# A nanobody against a DUF2493 domain-containing protein

The starting design was a nanobody (VHH) that sat with its CDR2 and CDR3 loops against the C-terminal end of a DUF2493 domain-containing protein. All structures and binding effects here were computed, with no experimental measurements.

Target: MKIAVIGSRTFDDAKFLSETLDAHNISLLISGGASGADALAEQYAHQKGVKTHIIKPDYKRFGRGATFVRNKEIVLSSEMLIAFWDGKSKGTQYTIEMARTHNVKVQVKYF

Starting design: QVQLQESGGGLVQAGDSLRLSCAASGRTFRNRVMGWFRQAPGKEREFVAASISKTFYADSVKGRFTISRNNAKNTVYLQMNSLKPEDTAVYYCVAARYVDEVTGLLPSRVDYWGQGTQVTVSS

Structure prediction before any mutation:
């Protein structure tokens, strides 16, 4: 399954992330290359030998909209999105809503 | 360490309302998932409700129970309306770090349990 991991930059619990991801059969881990949840997911994939696809914002091409464009690409590349969300970060909120609109399966772990 | 003390339990009749309170002591209240479990005689502990940035409810209590919190008083509440005999249980206040949007809290994810308060609903 192609699984995207998103979440708040304040997420720092590698053990909880690992336990969450271990419940899934992951063929491709998709990440935005940010700190927090993204970084921990990339570390998980490296340790487990899971293939990664890291989609970073292209500020040269898209300027201030780069993170929005990147997050849409993450959603459209995935079959499932797992979010580790503090309930506050607006980028994570918007990406969750976009995934639901595009019929991407969503799990949200609130912290 | 977080310590949790429930109050407000008792004996009521079907259709009545009851409000449970849980006083939390210790370090950090407002950055914690706070919630309620219940255990009926001979049954497993079951998730009832949780509160962090939003509220979460078991299907069996949706529309009847409301969780709320007062961070200034380090207190979480469970307002229980339209009580049924099947709501009879010991109610436990709980604290945890994470809550899943769909499944709520698992008992294995609970960091701290209160002592419990008995709620009995007679027919």
């Amino acid at each position: 399954m192609k699984i995207a991991v998103i979440g708040s930059r304040t997420f720092d619990d590698a053990k909880f992330l690992s336990e969450t991801l271990d419940a899934h059969n992951i063929s491709l881990l998709i990440s935005g290359g940010a700190s927090g949840a993204d970084a921990l997911a990339e570390q998980y994939a490296h340790q487990k030998g899971v293939k990664t696809h890291i989609i970073k914002p292209d500020y040269k091409r898209f300027g201030r909209g780069a993170t929005f464009v990147r997050n849409k690409e993450i959603v459209l590349s995935s079959e499932m999105l797992i979010a580790f969300w503090d309930g506050k970060s607006k980028g994570t909120q918007y990406t969750i809503e976009m995934a639901r609109t595009h019929n991407v399966k969503v799990q949200v772990k609130y912290f | 360490q977080v310590q949790l003390q429930e109050s407000g339990g008792g004996l009521v009749q079907a259709g009545d309302s009851l409000r449970l309170s849980c006083a939390a002591s210790g370090r950090t209240f407002r950055n914690r998932v706070m919630g309620w479990f219940r255990q009926a005689p001979g049954k497993e502990r079951e998730f009832v409700a949780a509160s962090i940035s939003k509220t979460f409810y078991a299907d069996s209590v949706k529309g009847r129970f409301t969780i709320s919190r007062n961070n200034a008083k380090n207190t979480v509440y469970l307002q229980m309306n339209s009580l049924k005999p099947e709501d009879t249980a010991v109610y436990y206040c709980v604290a945890a770090r994470y809550v899943d949007e769909v499944t709520g809290l698992l008992p294995s994810r609970v960091d701290y349990w209160g002592q419990g308060t008995q709620v009995t609903v007679s027919s």

Numbering is sequential along each chain, without an antibody scheme. The binder's CDR2 rested on the target's Gly87, Tyr110 and Phe111. CDR3 made backbone hydrogen bonds with the target's strand at Val108 and Tyr110, covered its Phe11 and Phe16, and formed salt bridges with its Asp13, Glu19, Arg100 and Lys109.

Each design edited the working design, the best so far, and was compared with it. Edited residues are always the binder's.

## CDR2 at the target's C-terminus

Lys54Pro replaced a CDR2 lysine that lay against the target's Tyr110. The predicted binding verdict was strongly unfavorable. No reliable pose emerged, possibly because proline restricts the backbone and so distorted the loop.

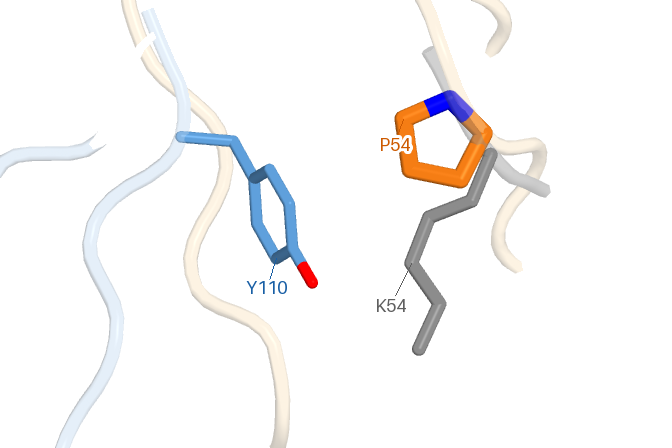
Lys54Pro beside Tyr110, with the old side chain gray, the new one orange and target residues blue. Only one of the repeated predictions is pictured each time, with dashes for its possible hydrogen bonds; the description keeps to bonds found in a majority of the models.

Lys54Tyr changed the same lysine, while Val99Ile changed a CDR3 residue whose backbone bonded to the target's Tyr110. The pair was a heavy loser for predicted binding. Its placement on the target was uncertain, and neither edit could be blamed alone.

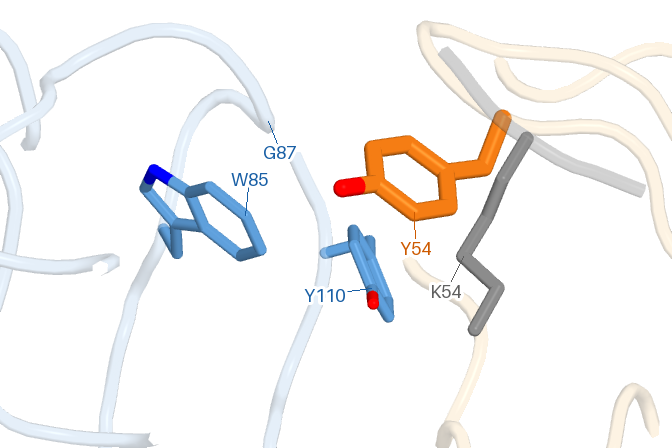
Lys54Tyr with the target's Trp85, Gly87 and Tyr110.

Ile52Val shortened a CDR2 side chain resting on the target's Phe111. The variant was expected to be less able to bind. Valine still reached Phe111 but, being one carbon smaller, probably covered less of the ring.

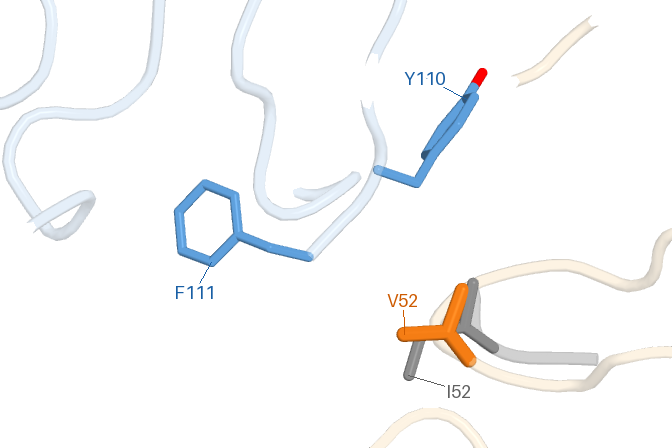
Ile52Val with the target's Tyr110 and Phe111.

## CDR3 along the strand, with CDR2 beside it

Val102Glu changed a CDR3 residue that had no lasting contact with the target. The computed binding verdict was favorable, and this became the working design. Glutamate made no lasting contact either, so the contacts did not explain the gain.

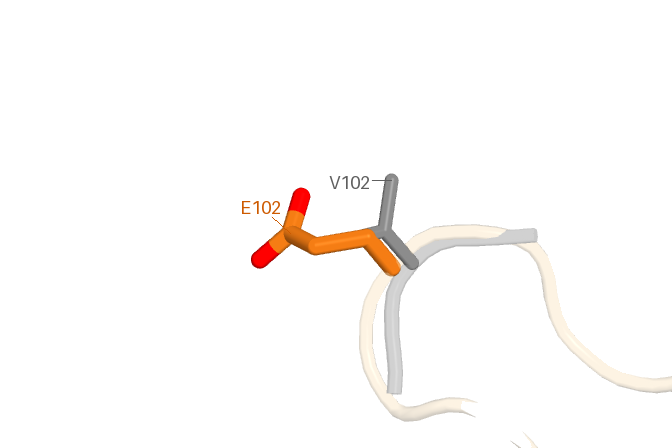
Val102Glu, with no target residue near enough to draw.

Lys54Pro was tried on this new background, again replacing the lysine beside the target's Tyr110. It was a heavy loser for predicted binding. Proline did touch Tyr110 this time, which suggested that contact alone was not enough at this position.

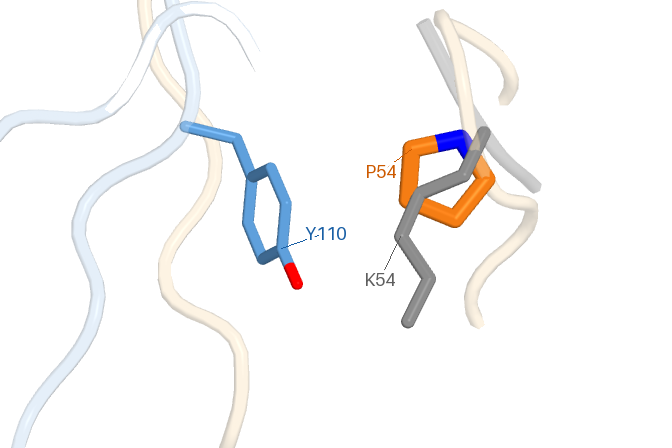
Lys54Pro next to the target's Tyr110.

Tyr98Glu and Asp100Lys came together in CDR3. The tyrosine had touched the target's Phe11, Asp13, Phe16 and Phe111 and hydrogen-bonded to Asp13, while the aspartate had paired with the target's Lys109. The variant was predicted to be far less able to bind, and had no dependable pose. Both edits would bring like charges together, and the first would also put a charge among aromatic rings, so either could have been responsible.

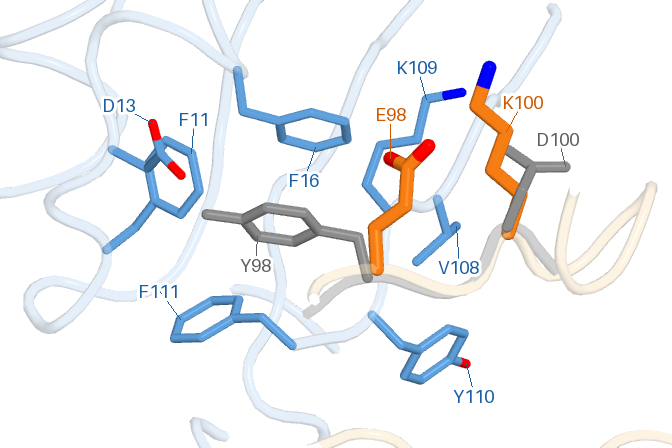
Tyr98Glu and Asp100Lys laid onto the earlier pose, with the target's Phe11, Asp13, Phe16, Lys109 and Phe111.

Glu101Gln neutralized a CDR3 residue that formed a salt bridge with the target's Arg100, lay against Val108 and Tyr110, and made a backbone bond with Val108. The modelled binding verdict was strongly unfavorable. Glutamine kept the packing and backbone bond but offered Arg100 only a hydrogen bond, pointing to the lost charge as the cause.

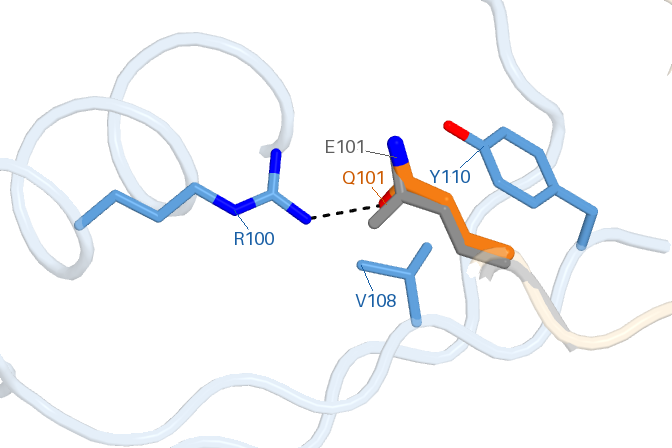
Glu101Gln with the target's Arg100, Val108 and Tyr110.

Ile52Val was also repeated, trimming the side chain on the target's Phe111. It came out a loser for predicted binding. Valine only grazed Tyr110 and Phe111, consistent with a need for isoleucine's extra reach.

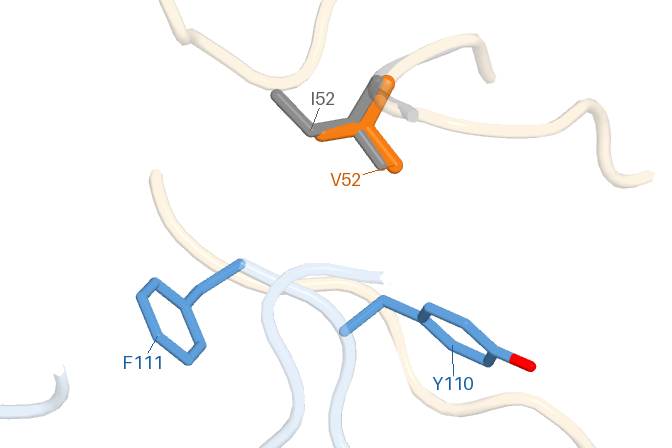
Ile52Val near the target's Tyr110 and Phe111.

Tyr98Ile replaced the tyrosine among the target's Phe11, Asp13, Phe16 and Phe111, while Val99Phe changed the residue backbone-bonded to Tyr110. The variant was expected to be better able to bind, and both edits entered the working design. Ile98 lay against Phe11 and Phe16 without the hydrogen bond to Asp13, Phe99 kept the backbone bond, and the binder's Glu102 now touched the target's Gln107. Nonpolar packing may have mattered more than that lost bond, though the two edits were never separated.

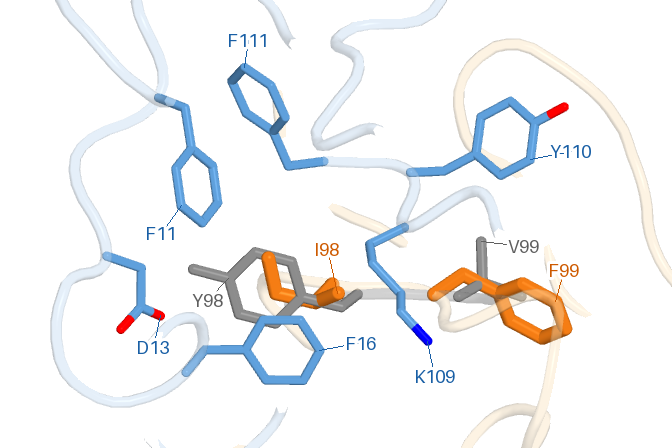
Tyr98Ile and Val99Phe with the target's Phe11, Asp13, Phe16, Tyr110 and Phe111.

## Around the target's Tyr110 and Lys109

Lys54Gln removed the charge from the CDR2 residue lying against the target's Tyr110. The predicted binding verdict was neutral, and the working design kept lysine. Glutamine held the contact and added a hydrogen bond to Tyr110, suggesting that another flexible polar side chain could serve.

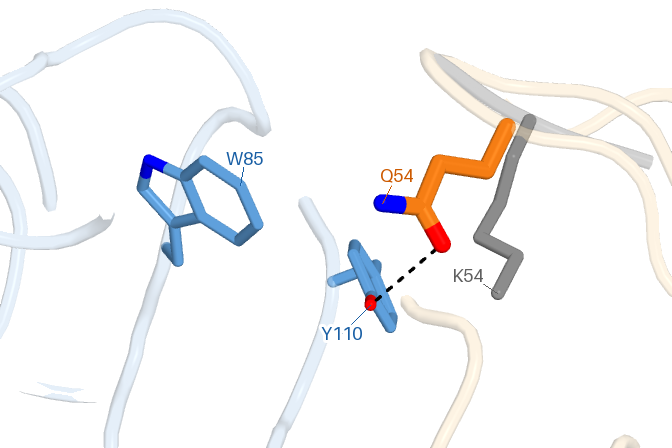
Lys54Gln with the target's Trp85 and Tyr110.

Phe56Tyr added a hydroxyl to the CDR2 ring resting on the target's Tyr110, while Glu102Asp shortened the side chain touching Gln107. Together they were a heavy loser for predicted binding. No trustworthy pose remained to show why such conservative edits cost so much, or which mattered.

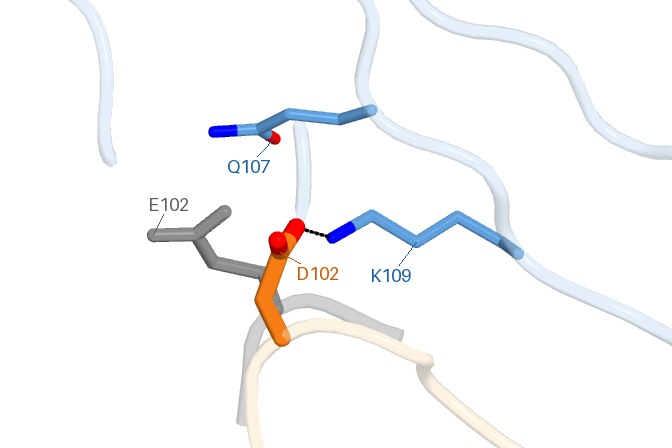
Glu102Asp with the target's Gln107 and Lys109.

Glu101Asp shortened the acid that paired with the target's Arg100 and touched Val108 and Tyr110. The variant was expected to bind about as well, and was not carried forward. Aspartate lay against Gln107 and Val108, kept the backbone bond, added a hydrogen bond to Val108's backbone, and switched its salt bridge to Lys109. Taken with the glutamine result, this suggested that negative charge mattered more than the particular partner.

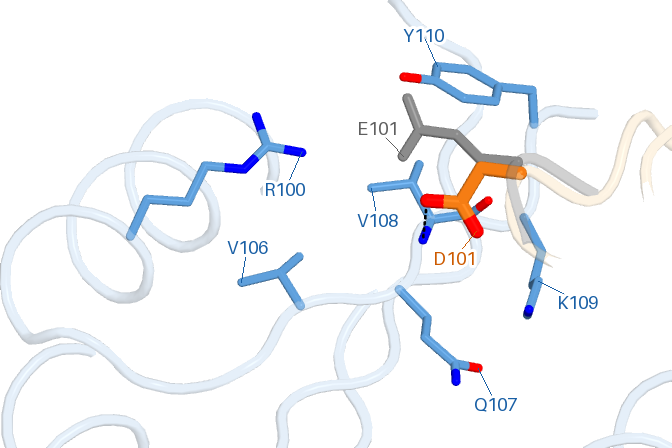
Glu101Asp with the target's Arg100, Gln107, Val108 and Lys109.

Phe56Val replaced the ring on the target's Tyr110 with a small branched side chain. The computed binding verdict was strongly unfavorable. Valine made no lasting contact, and the binder's Ile52 lost Phe111, although Ile98 gained it. The ring probably helped seat CDR2.

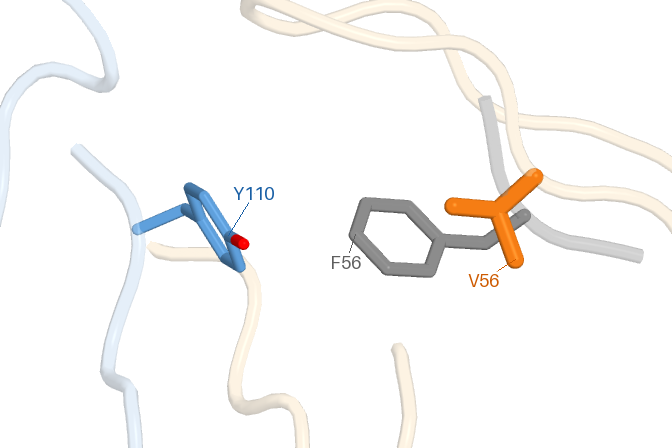
Phe56Val beside the target's Tyr110.

Phe56Trp enlarged that ring on the target's Tyr110, while Ile98Leu reshaped the side chain on Phe11 and Phe16. The pair was a loser for predicted binding. Trp56 stayed on Tyr110, Leu98 touched Phe16, Lys109 and Phe111 but left Phe11, and the binder's Glu101 stopped packing against Val108. Either edit may have shifted the fit.

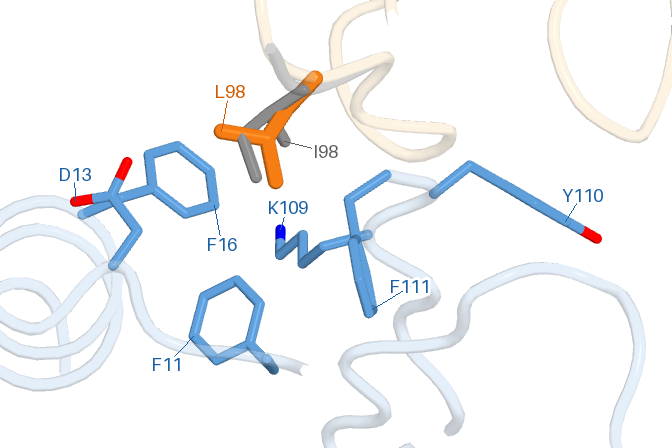
Ile98Leu with the target's Phe11, Phe16, Lys109 and Phe111.

Lys54Leu put a nonpolar residue in place of the lysine against the target's Tyr110. The variant was predicted to be less able to bind. Leucine kept that contact and the binder's Ile98 gained Phe111, so lost packing was not the explanation. Since glutamine was tolerated, the position may prefer a flexible chain with a polar tip.

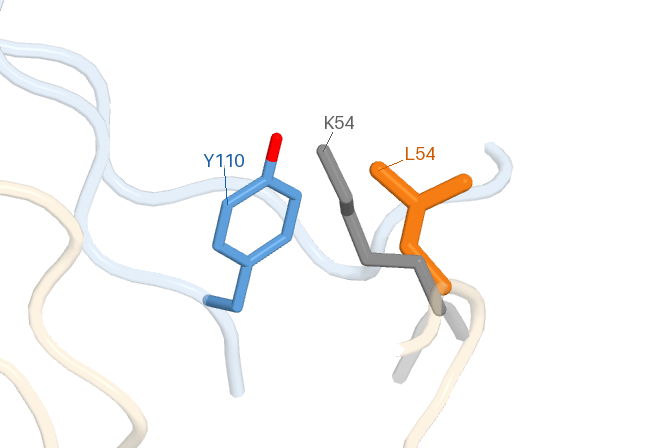
Lys54Leu against the target's Tyr110.

## CDR1 and the target's acidic patch

Phe29Ser changed a CDR1 residue with no lasting target contact. The modelled binding verdict was favorable, and the edit joined the working design. Serine stayed off the target too, but the binder's Arg30 gained a salt bridge with the target's Asp12, and Ile52 gained contact with Tyr110. Removing the bulky ring may have let CDR1 settle differently.

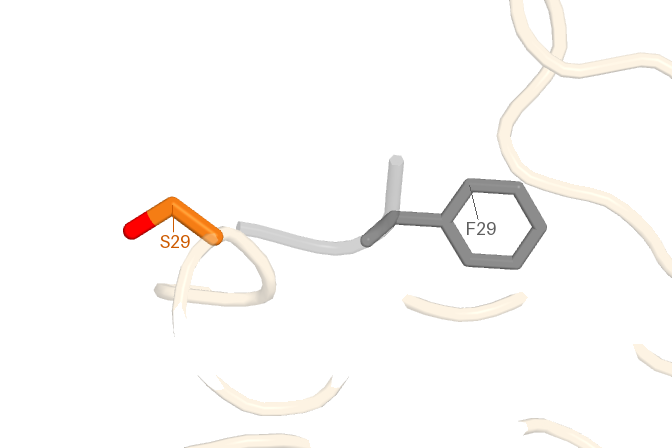
Phe29Ser with the old binder laid onto the new pose, and no target residue near enough to draw.

Arg32Ile changed a CDR1 residue that brushed the target's Phe111, while Arg109Leu changed a CDR3 residue that lay on Phe16 and paired with Glu19. They were a heavy loser for predicted binding. Neither new residue held a contact, though the binder's Lys54 regained Tyr110. The lost salt bridge and Phe16 packing were plausible causes, but Arg109Leu was not tested alone.

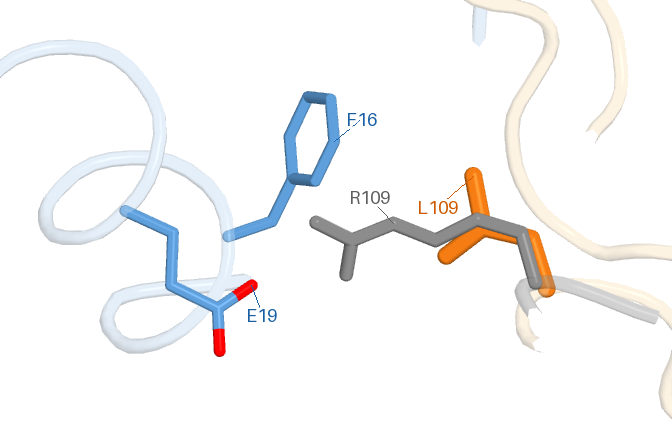
Arg109Leu with the target's Phe16 and Glu19.

Arg30Lys changed the partner of the target's Asp12, while Phe56Asn replaced the ring on Tyr110. The variant was expected to be far less able to bind. Lys30 kept the salt bridge, whereas Asn56 had no lasting contact. That echoed Phe56Val and made the missing ring the likelier cause, without clearing Arg30Lys.

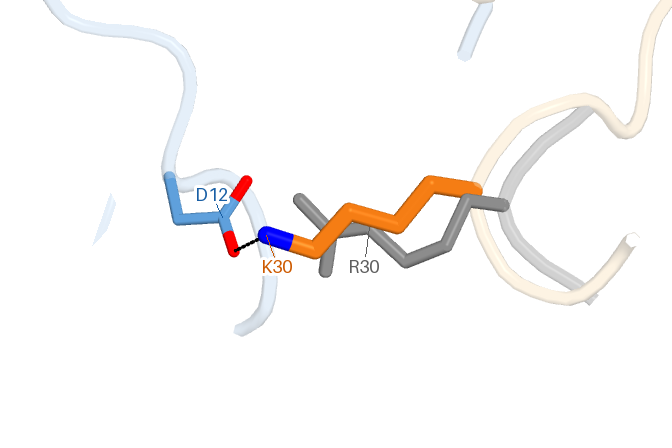
Arg30Lys with the target's Asp12.

## The resulting complex

The best design carried Phe29Ser, Tyr98Ile, Val99Phe and Val102Glu. It was predicted to bind far better than the start, with a confidently modelled interface.

Final design: QVQLQESGGGLVQAGDSLRLSCAASGRTSRNRVMGWFRQAPGKEREFVAASISKTFYADSVKGRFTISRNNAKNTVYLQMNSLKPEDTAVYYCVAARIFDEETGLLPSRVDYWGQGTQVTVSS

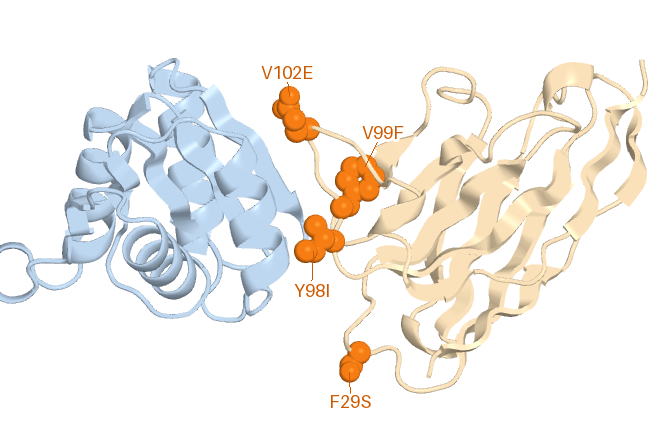
The whole final complex, with the target pale blue, the binder pale orange and side chains that differ from the start as orange spheres.

## What this target wants from a binder

The predictions favored a CDR3 bonded to the target's strand through the backbones of binder positions 99 and 101. They favored an acid at 101 within reach of the target's Arg100 or Lys109, and, as a pair, Ile98 near the target's Phe16 with Phe99 beside it. Glu102 also helped, for unclear reasons.

In CDR2, they favored Phe56 on the target's Tyr110, the full length of Ile52 against Phe111, and lysine or glutamine at 54. In CDR1, they preferred serine to phenylalanine at 29. The best design also paired binder Arg30, Arg97, Asp100 and Arg109 with target Asp12, Asp13, Lys109 and Glu19 respectively, though none of these binder residues was edited alone.

The predictions argued against proline or leucine at 54, smaller side chains at 52 or 56, and neutralizing 101. On the weaker evidence of paired edits, they also argued against facing the target's charges with like charges or removing the binder's Arg109.